Researcher: What surface does this minibinder cover? The target is a chemotaxis phosphatase CheX-like domain-containing protein from Pseudomonadota.

Target sequence: MIISPNARDSLERMAVQGLRDAFARPDGGLPDVARVDDPGQGAGSHMVVLMIVSNHLRLVMALHVPDTAASRAYFVPQGLPAGTAAERDRVFRDALSERGNMCCGMVNRALGRFFRHTGMSTPHTIDSRSGPHLRALPHQHLAHFELAAGDAVIVRASLCVDAHEPLDFDWHDEAPAETAGELELF

Starting binder: GALEILDVLGAALKKLLGFDEQEAKDVQVLFQIMVWKADTIDDALNAVIKVLREAGQNDMADKVENSKDELVKVLGEHPEKYQALKDKYLRN

The two are predicted to dock like this:
């Protein structure tokens, strides 16, 4: 058991908090985040993939956003010009990439409390039907989440963790007094 | 910078293997993920092939495997770009 129960639960809490932060509405409303056993199958929609690595672990997050009216209403500000289909698709992809950066940026900061050096990839947008590639990645922990606004699923997410060595740590999503806000930049 | 080796790979996948943009991007993403623990470019590509087969993408896996030596040669012409990608994640 290379990832301890505490580390596993901590990694999931990091992912859940990252998802809540990234998909908070402007009015402060938060999506419902639930762990699910089945990631679902994409139907030709977008998936954003980001990676966080250190000498100790590789963490991959994949955010699948169905191209539905509900998902668009959640991400894309109302009142934008209609534009062409290609323009609307680019706006949607850019919004998803930004949300992926926010999510994984929070996770990266949380991991920085326990791992000396972490690196985060830029977001890569691929077809959501590539989800099986992520499930086939080498891993010791794989978890799936659904984010819902009311009755609509707006995001599916996967957390895939491969550890280079035994991981054991305990992280909680509370402690605003310790959030300094500084970034370590190279 | 550090992602330039992925551009080299993408161009080779499209030119040599006839991959479309999405297929090339899928392999680029997997390569970036696999390079973290790979000792060599060959090892990273072998890991990508294995993932593609386990995911049921046997046609893509076959194409990469059949051209692996050429891909290794092309990527090996840019050792500084490959090392920059590895260093981005492990340097600190």
């Amino acid at each position: 058991m290379i990832i301890s129960p505490n580390a596993r639960d901590s990694l999931e809490r990091m992912a859940v908090q990252g998802l809540r932060d990234a998909f908070a509405r402007p009015d402060g409303g938060l999506p419902d985040v639930a762990r699910v056993d089945d990631p679902g199958q994409g139907a030709g929609s977008h998936m954003v993939v980001l990676m966080i690595v250190s000498n100790h672990l590789r963490l991959v997050m994949a955010l699948h956003v169905p191209d539905t009216a509900a998902s668009r209403a959640y991400f894309v500000p109302q009142g934008l010009p209609a534009g062409t289909a290609a323009e609307r698709d680019r706006v949607f992809r850019d919004a998803l990439s930004e949300r992926g950066n926010m999510c994984c940026g929070m996770v990266n900061r949380a991991l920085g409390r326990f791992f000396r050096h972490t690196g985060m990839s830029t977001p890569h947008t691929i077809d959501s039907r590539s989800g099986p590639h992520l499930r086939a990645l080498p891993h010791q922990h794989l978890a799936h989440f659904e984010l819902a606004a009311g009755d609509a699923v707006i995001v599916r997410a996967s957390l895939c963790v491969d550890a280079h060595e035994p991981l054991d740590f305990d992280w909680h999503d509370e402690a605003p007094a310790e959030t300094a806000g500084e970034l370590e930049l190279f | 910078g550090a992602l330039e080796i992925l551009d080299v790979l993408g161009a080779a996948l499209k030119k040599l293997l006839g991959f479309d943009e999405q297929e090339a991007k899928d392999v680029q993403v997997l390569f970036q993920i696999m390079v973290w623990k790979a000792d060599t470019i060959d090892d990273a590509l072998n890991a990508v092939i294995k993932v593609l087969r386990e995911a049921g993408q046997n046609d893509m896996a076959d194409k990469v495997e059949n051209s692996k030596d050429e891909l290794v040669k092309v990527l090996g012409e840019h050792p500084e770009k490959y090392q920059a990608l590895k260093d981005k994640y492990l340097r600190n």

Modeller: It covers a sheet of strands, with neighbouring loops and a short helix. The binder's second helix lies across the sheet, and its third meets the target helix. Every structure and every change in binding here is a computational prediction, unconfirmed by measurement. Each mutant is compared with the template, the best design so far.

Researcher: What does mutating the binder's alanine 55 to aspartate do?

Modeller: Predicted affinity falls. Ala55, in the third helix, rests against target Pro132 and His133. Aspartate keeps both contacts and hydrogen-bonds to the His133 backbone, but binder Asp26, Leu30 and Val51 all lose touch with that histidine. The new bond seems not to repay the disturbed packing.

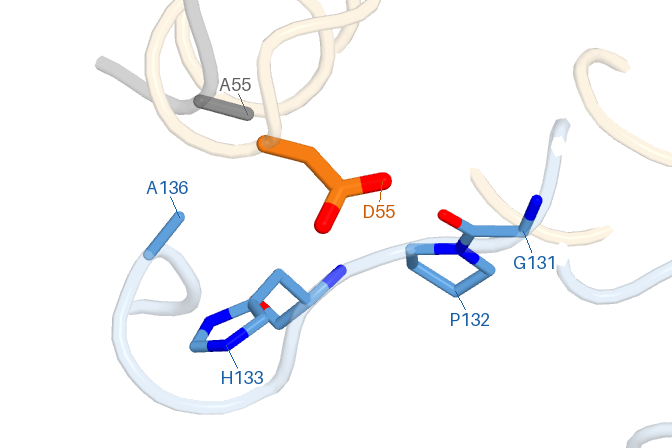
Alanine 55 to aspartate beside target Pro132 and His133, with the old side chain gray, the new one orange and target residues blue. Dashes in these pictures mark polar contacts in a single prediction; the text goes by what most predictions agree on, which may be fewer bonds.

Researcher: And methionine 34 to phenylalanine?

Modeller: The modelled interaction gets weaker. Met34, in the second helix, touches target Pro138, and the ring adds Leu137. However, binder Trp36 loses its hydrogen bond to the backbone of target Ser54 and its contact with Asp162. A rigid ring here may unsettle the nearby tryptophan.

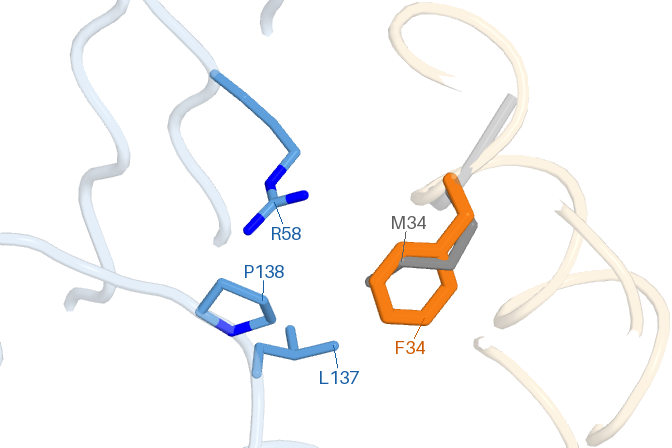
Methionine 34 to phenylalanine, near target Leu137 and Pro138.

Researcher: What about glutamine 32 to serine, methionine 34 to tryptophan and lysine 88 to glutamine together?

Modeller: That is expected to hurt badly. In the template, Gln32 contacts target Met51 and His124, Met34 meets Pro138, and Lys88, in the fifth helix, only grazes the target loop around Ser121. The mutant has no reliable placement, so its contacts are unknown, and no single mutation can be blamed.

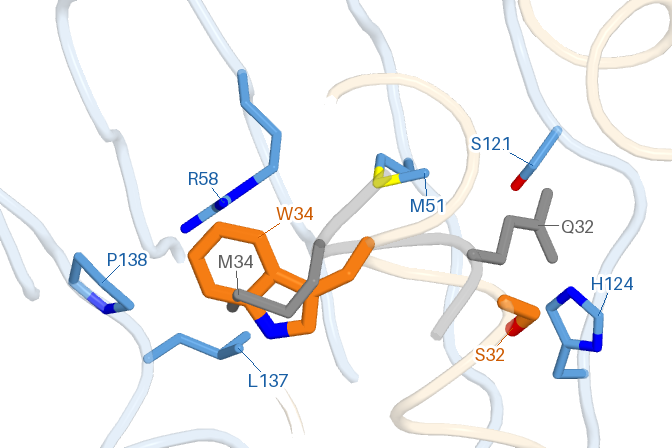
Glutamine 32 to serine and methionine 34 to tryptophan, with target Met51, His124 and Pro138.

Researcher: And methionine 34 to tyrosine, glutamate 54 to methionine and asparagine 92 to phenylalanine?

Modeller: Predicted affinity drops. Originally Glu54 just brushes target Ala136, and the terminal Asn92 has no lasting partner. The mutant's bound arrangement is too uncertain to interpret. An aromatic replacing Met34 beside target Pro138 is again a suspect, but is not isolated here.

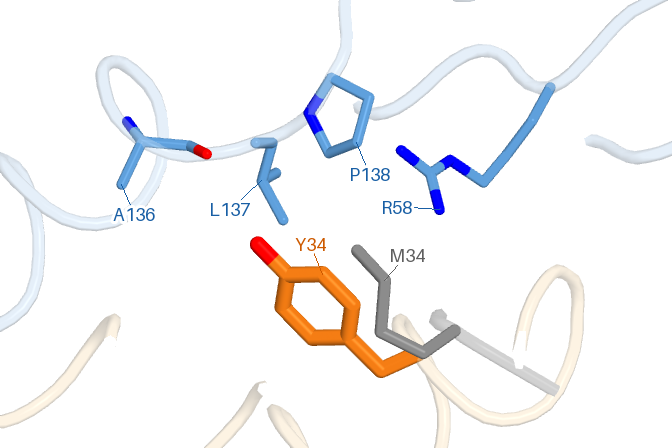
Methionine 34 to tyrosine, near target Ala136, Leu137 and Pro138.

Researcher: How does aspartate 26 to glutamate fare?

Modeller: The modelled interaction is about unchanged. This second-helix position keeps its hydrogen bond to target Ser130 while losing contact with His133. With the charge retained, the extra length apparently matters little, and the template stays.

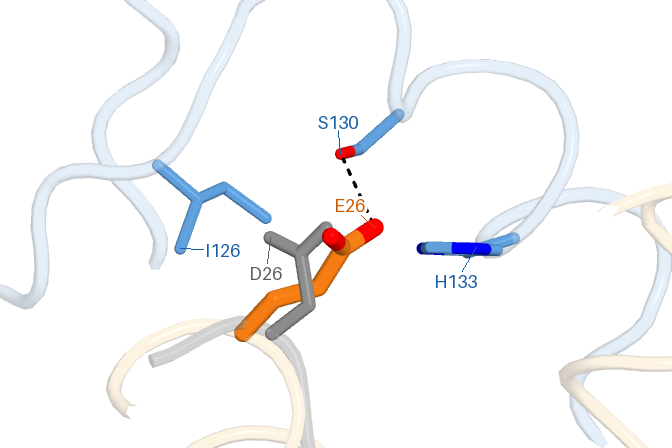
Aspartate 26 to glutamate, with target Ser130 and His133.

Researcher: What about glutamine 32 to methionine?

Modeller: Predicted affinity rises sharply, and this becomes the template. Glutamine lies against target Met51 and hydrogen-bonds to His124. Methionine gives up that bond and nestles against Met51, Ser121 and His124. A flexible nonpolar chain probably suits this patch because it fills space without the cost of stripping water from an amide.

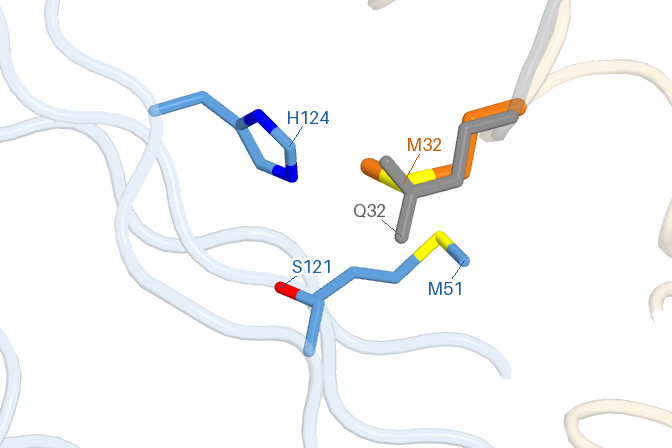
Glutamine 32 to methionine, among target Met51, Ser121 and His124.

Researcher: And glutamine 57 to serine?

Modeller: Predicted affinity holds roughly steady, so the template keeps glutamine. This binder loop residue trades packing against target His133 for a hydrogen bond to it, and the two may be worth about the same.

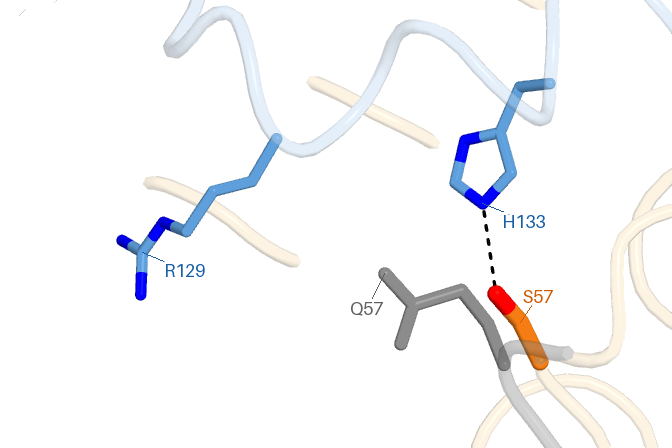
Glutamine 57 to serine, near target Arg129 and His133.

Researcher: What happens with tryptophan 36 to tyrosine?

Modeller: It is predicted to destabilize the complex severely. From the second helix, Trp36 contacts target Val53, His56, Leu57, Arg58, Asp162, Ala163 and His164, and hydrogen-bonds to the Ser54 backbone. Tyrosine makes hydrogen bonds to Asp162 and His164, but packs only against Val53, Arg58 and His164. Those bonds apparently cannot replace the broad indole ring and its backbone bond.

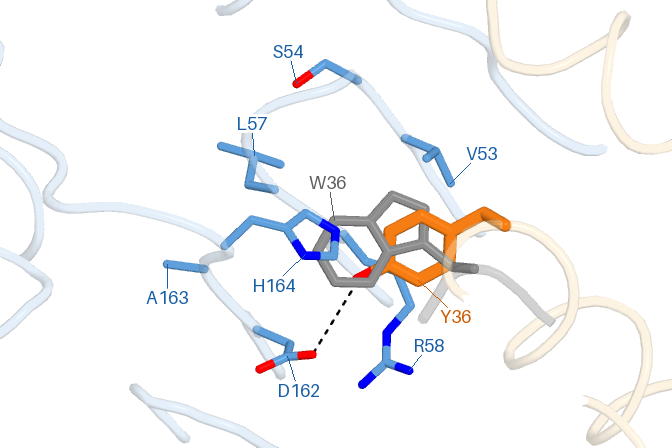
Tryptophan 36 to tyrosine, with target Val53, Arg58, Asp162 and His164.

Researcher: And the binder's valine 51 to glutamine?

Modeller: The modelled interaction gets much weaker. Val51, in the third helix, fits against target His133, Ala136 and Leu137. Glutamine loses His133, and binder Met34 comes away from target Pro138. A longer, polar side chain likely fits poorly in this largely nonpolar spot.

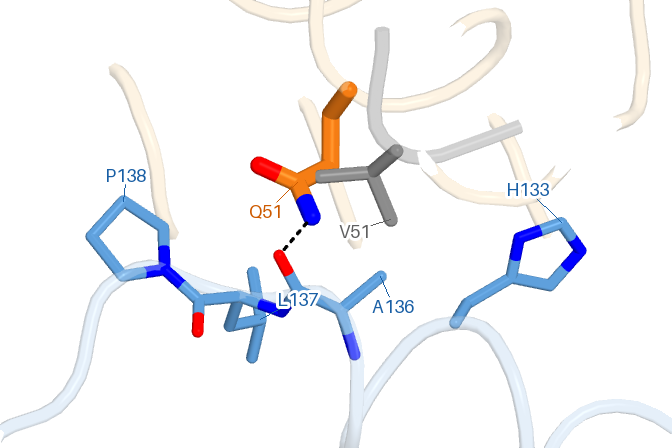
Valine 51 to glutamine, beside target His133, Ala136 and Leu137.

Researcher: How about lysine 25 to leucine?

Modeller: That is expected to hurt. Lys25, in the second helix, lies along target His124 and hydrogen-bonds to it. Leucine's side chain cannot form that bond and touches target Ile126 instead, seemingly a poor exchange.

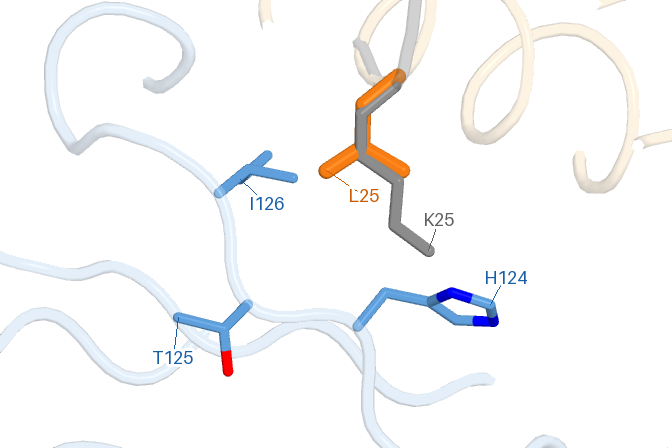
Lysine 25 to leucine, near target His124 and Ile126.

Researcher: And aspartate 26 to threonine?

Modeller: The modelled interaction gets stronger, and Thr26 joins Met32 in the template. Aspartate's hydrogen bond to target Ser130 disappears, and threonine only skims Ile126, Ser130 and His133, so the contacts don't explain the gain. Since glutamate makes little difference, shedding the negative charge may be what helps.

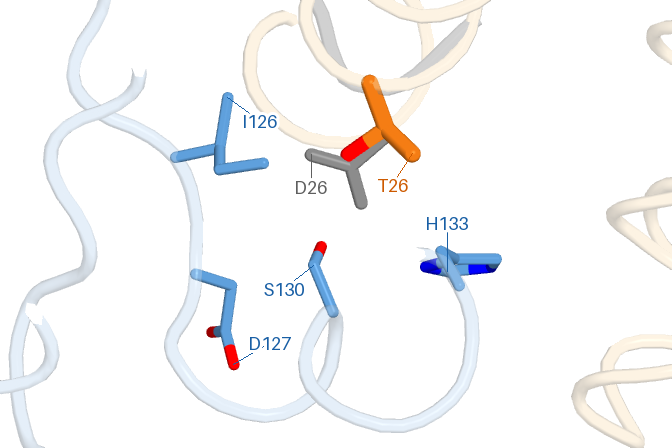
Aspartate 26 to threonine, with target Ile126, Ser130 and His133.

Researcher: What does tryptophan 36 to methionine do?

Modeller: Predicted affinity falls steeply. Methionine reaches only target Met51 and Val53, giving up the Ser54 bond and the contacts from Asp162 to His164. The backbone of binder Ile33 also loses its bond to target Arg58. Being hydrophobic appears insufficient here without the ring's shape.

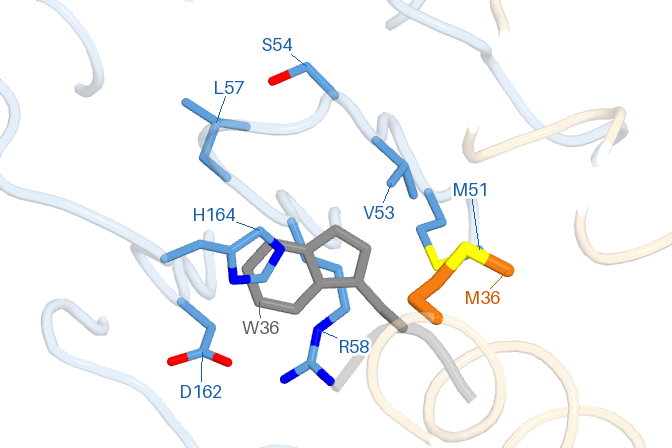
Tryptophan 36 to methionine, near target Met51, Val53 and Ser54.

Researcher: And tryptophan 36 to lysine?

Modeller: This too is expected to hurt greatly. Of tryptophan's partners, lysine keeps only target Val53. Its slender chain covers little of the site, and its positive charge may be unwelcome near target Arg58.

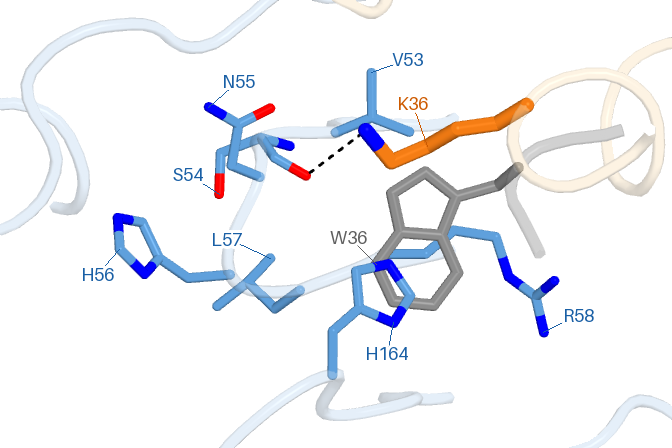
Tryptophan 36 to lysine, with target Val53, Arg58 and His164.

Researcher: What about leucine 52 to tyrosine?

Modeller: Predicted affinity hardly moves, and the template stays. Leu52, in the third helix, touches target His133, whereas tyrosine finds no consistent partner. Binder Leu30 also leaves that histidine, which suggests both contacts are dispensable.

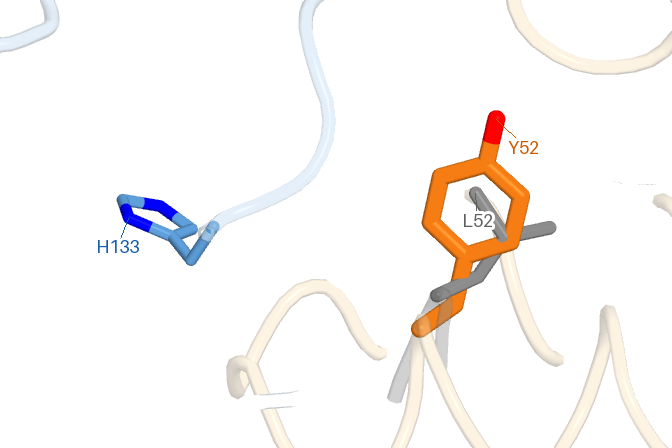
Leucine 52 to tyrosine, near target His133.

Researcher: How do tryptophan 36 to valine, alanine 55 to methionine and arginine 91 to lysine fare together?

Modeller: The modelled interaction becomes far weaker, and the binder sits differently. Val36 lands on target Ile126, while residue 55 moves from the target helix to the patch around Met51 and Val53. Lys91 lacks arginine's salt bridge to target Glu184. Losing tryptophan is a plausible cause, given the single mutants, but the effects aren't separated.

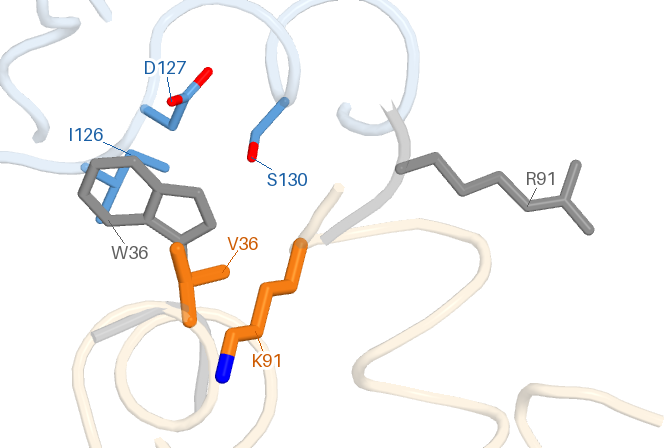
Tryptophan 36 to valine and arginine 91 to lysine, with the old binder overlaid on the new pose and target Ile126, Asp127 and Ser130 drawn.

Researcher: And leucine 52 to tyrosine, glutamine 57 to serine and leucine 90 to glycine?

Modeller: The combination is predicted to stabilize the complex, and all three enter the template. Tyr52 now rests on target His133, as leucine does, and Ser57 replaces glutamine's packing there with a hydrogen bond. Loop position 90 has no persistent contact before or after, but its neighbours gain some: binder Tyr89 meets target Ser121, and binder Arg91 hydrogen-bonds to target His164. Glycine may let the tail settle, or the other two mutations, each neutral alone, may cooperate. None can take sole credit.

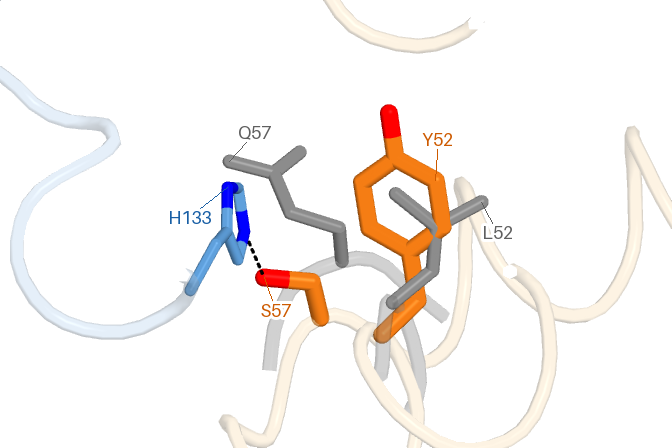
Leucine 52 to tyrosine and glutamine 57 to serine, beside target His133.

Researcher: What about glutamine 22 to lysine, tryptophan 36 to histidine and serine 57 to tyrosine?

Modeller: Predicted affinity plunges, and the binder shifts. Gln22 lightly touches target Asp127 and Arg129, whereas Lys22 forms a salt bridge with target Asp162. His36 leaves tryptophan's site for target Ile126 and Asp127, and Tyr57 swaps target His133 for Val53. This fits the loss of a tryptophan anchor, though any of the three could contribute.

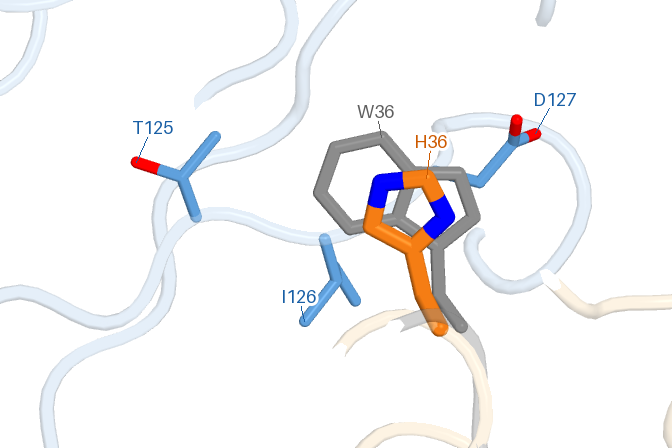
Tryptophan 36 to histidine near target Ile126 and Asp127, with the old binder overlaid on the new pose.

Researcher: And arginine 91 to lysine alone?

Modeller: It is expected to make little difference, so arginine stays. In the binder's tail, both side chains lie against target Asn55 and His164. Lysine lacks the hydrogen bond to His164, suggesting that bond adds little.

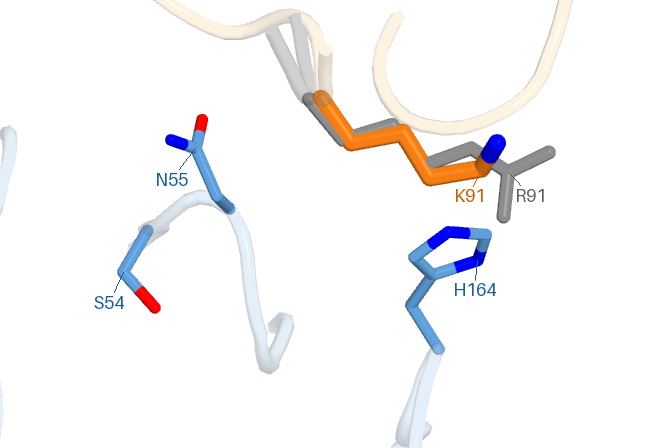
Arginine 91 to lysine, with target Asn55 and His164.

Researcher: Which design comes out best overall?

Modeller: The one carrying Thr26, Met32, Tyr52, Ser57 and Gly90, whose modelled interaction is far stronger than the starting binder's.

Its sequence: GALEILDVLGAALKKLLGFDEQEAKTVQVLFMIMVWKADTIDDALNAVIKVYREAGSNDMADKVENSKDELVKVLGEHPEKYQALKDKYGRN

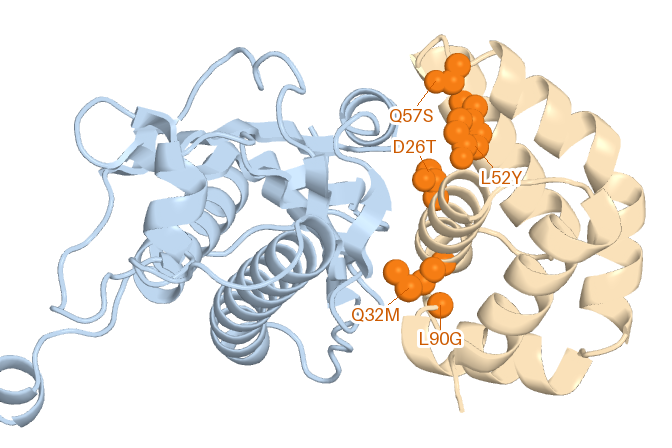
The whole final complex, with the target pale blue, the binder pale orange and side chains that differ from the start as orange spheres.

Researcher: So what does this target want from a binder?

Modeller: The predictions favor a helix across the sheet, with tryptophan at binder position 36 for broad packing and a bond to the backbone of target Ser54, and methionine at 32 against target Met51 and His124. Binder Val29 and Ile33 add nonpolar packing, and Lys37 pairs with target Asp162, though these three are not varied. At the target helix, the predictions favor small nonpolar residues, the binder's Val51 and Ala55. Toward the edge, they prefer a hydrogen-bonding lysine to leucine at 25 and threonine to an acid at 26, while Tyr52, Ser57 and Gly90 are favored as a set. They argue against replacing Trp36, and against an aromatic at 34, glutamine at 51 or aspartate at 55. An added hydrogen bond is not expected to help when it costs the packing around it.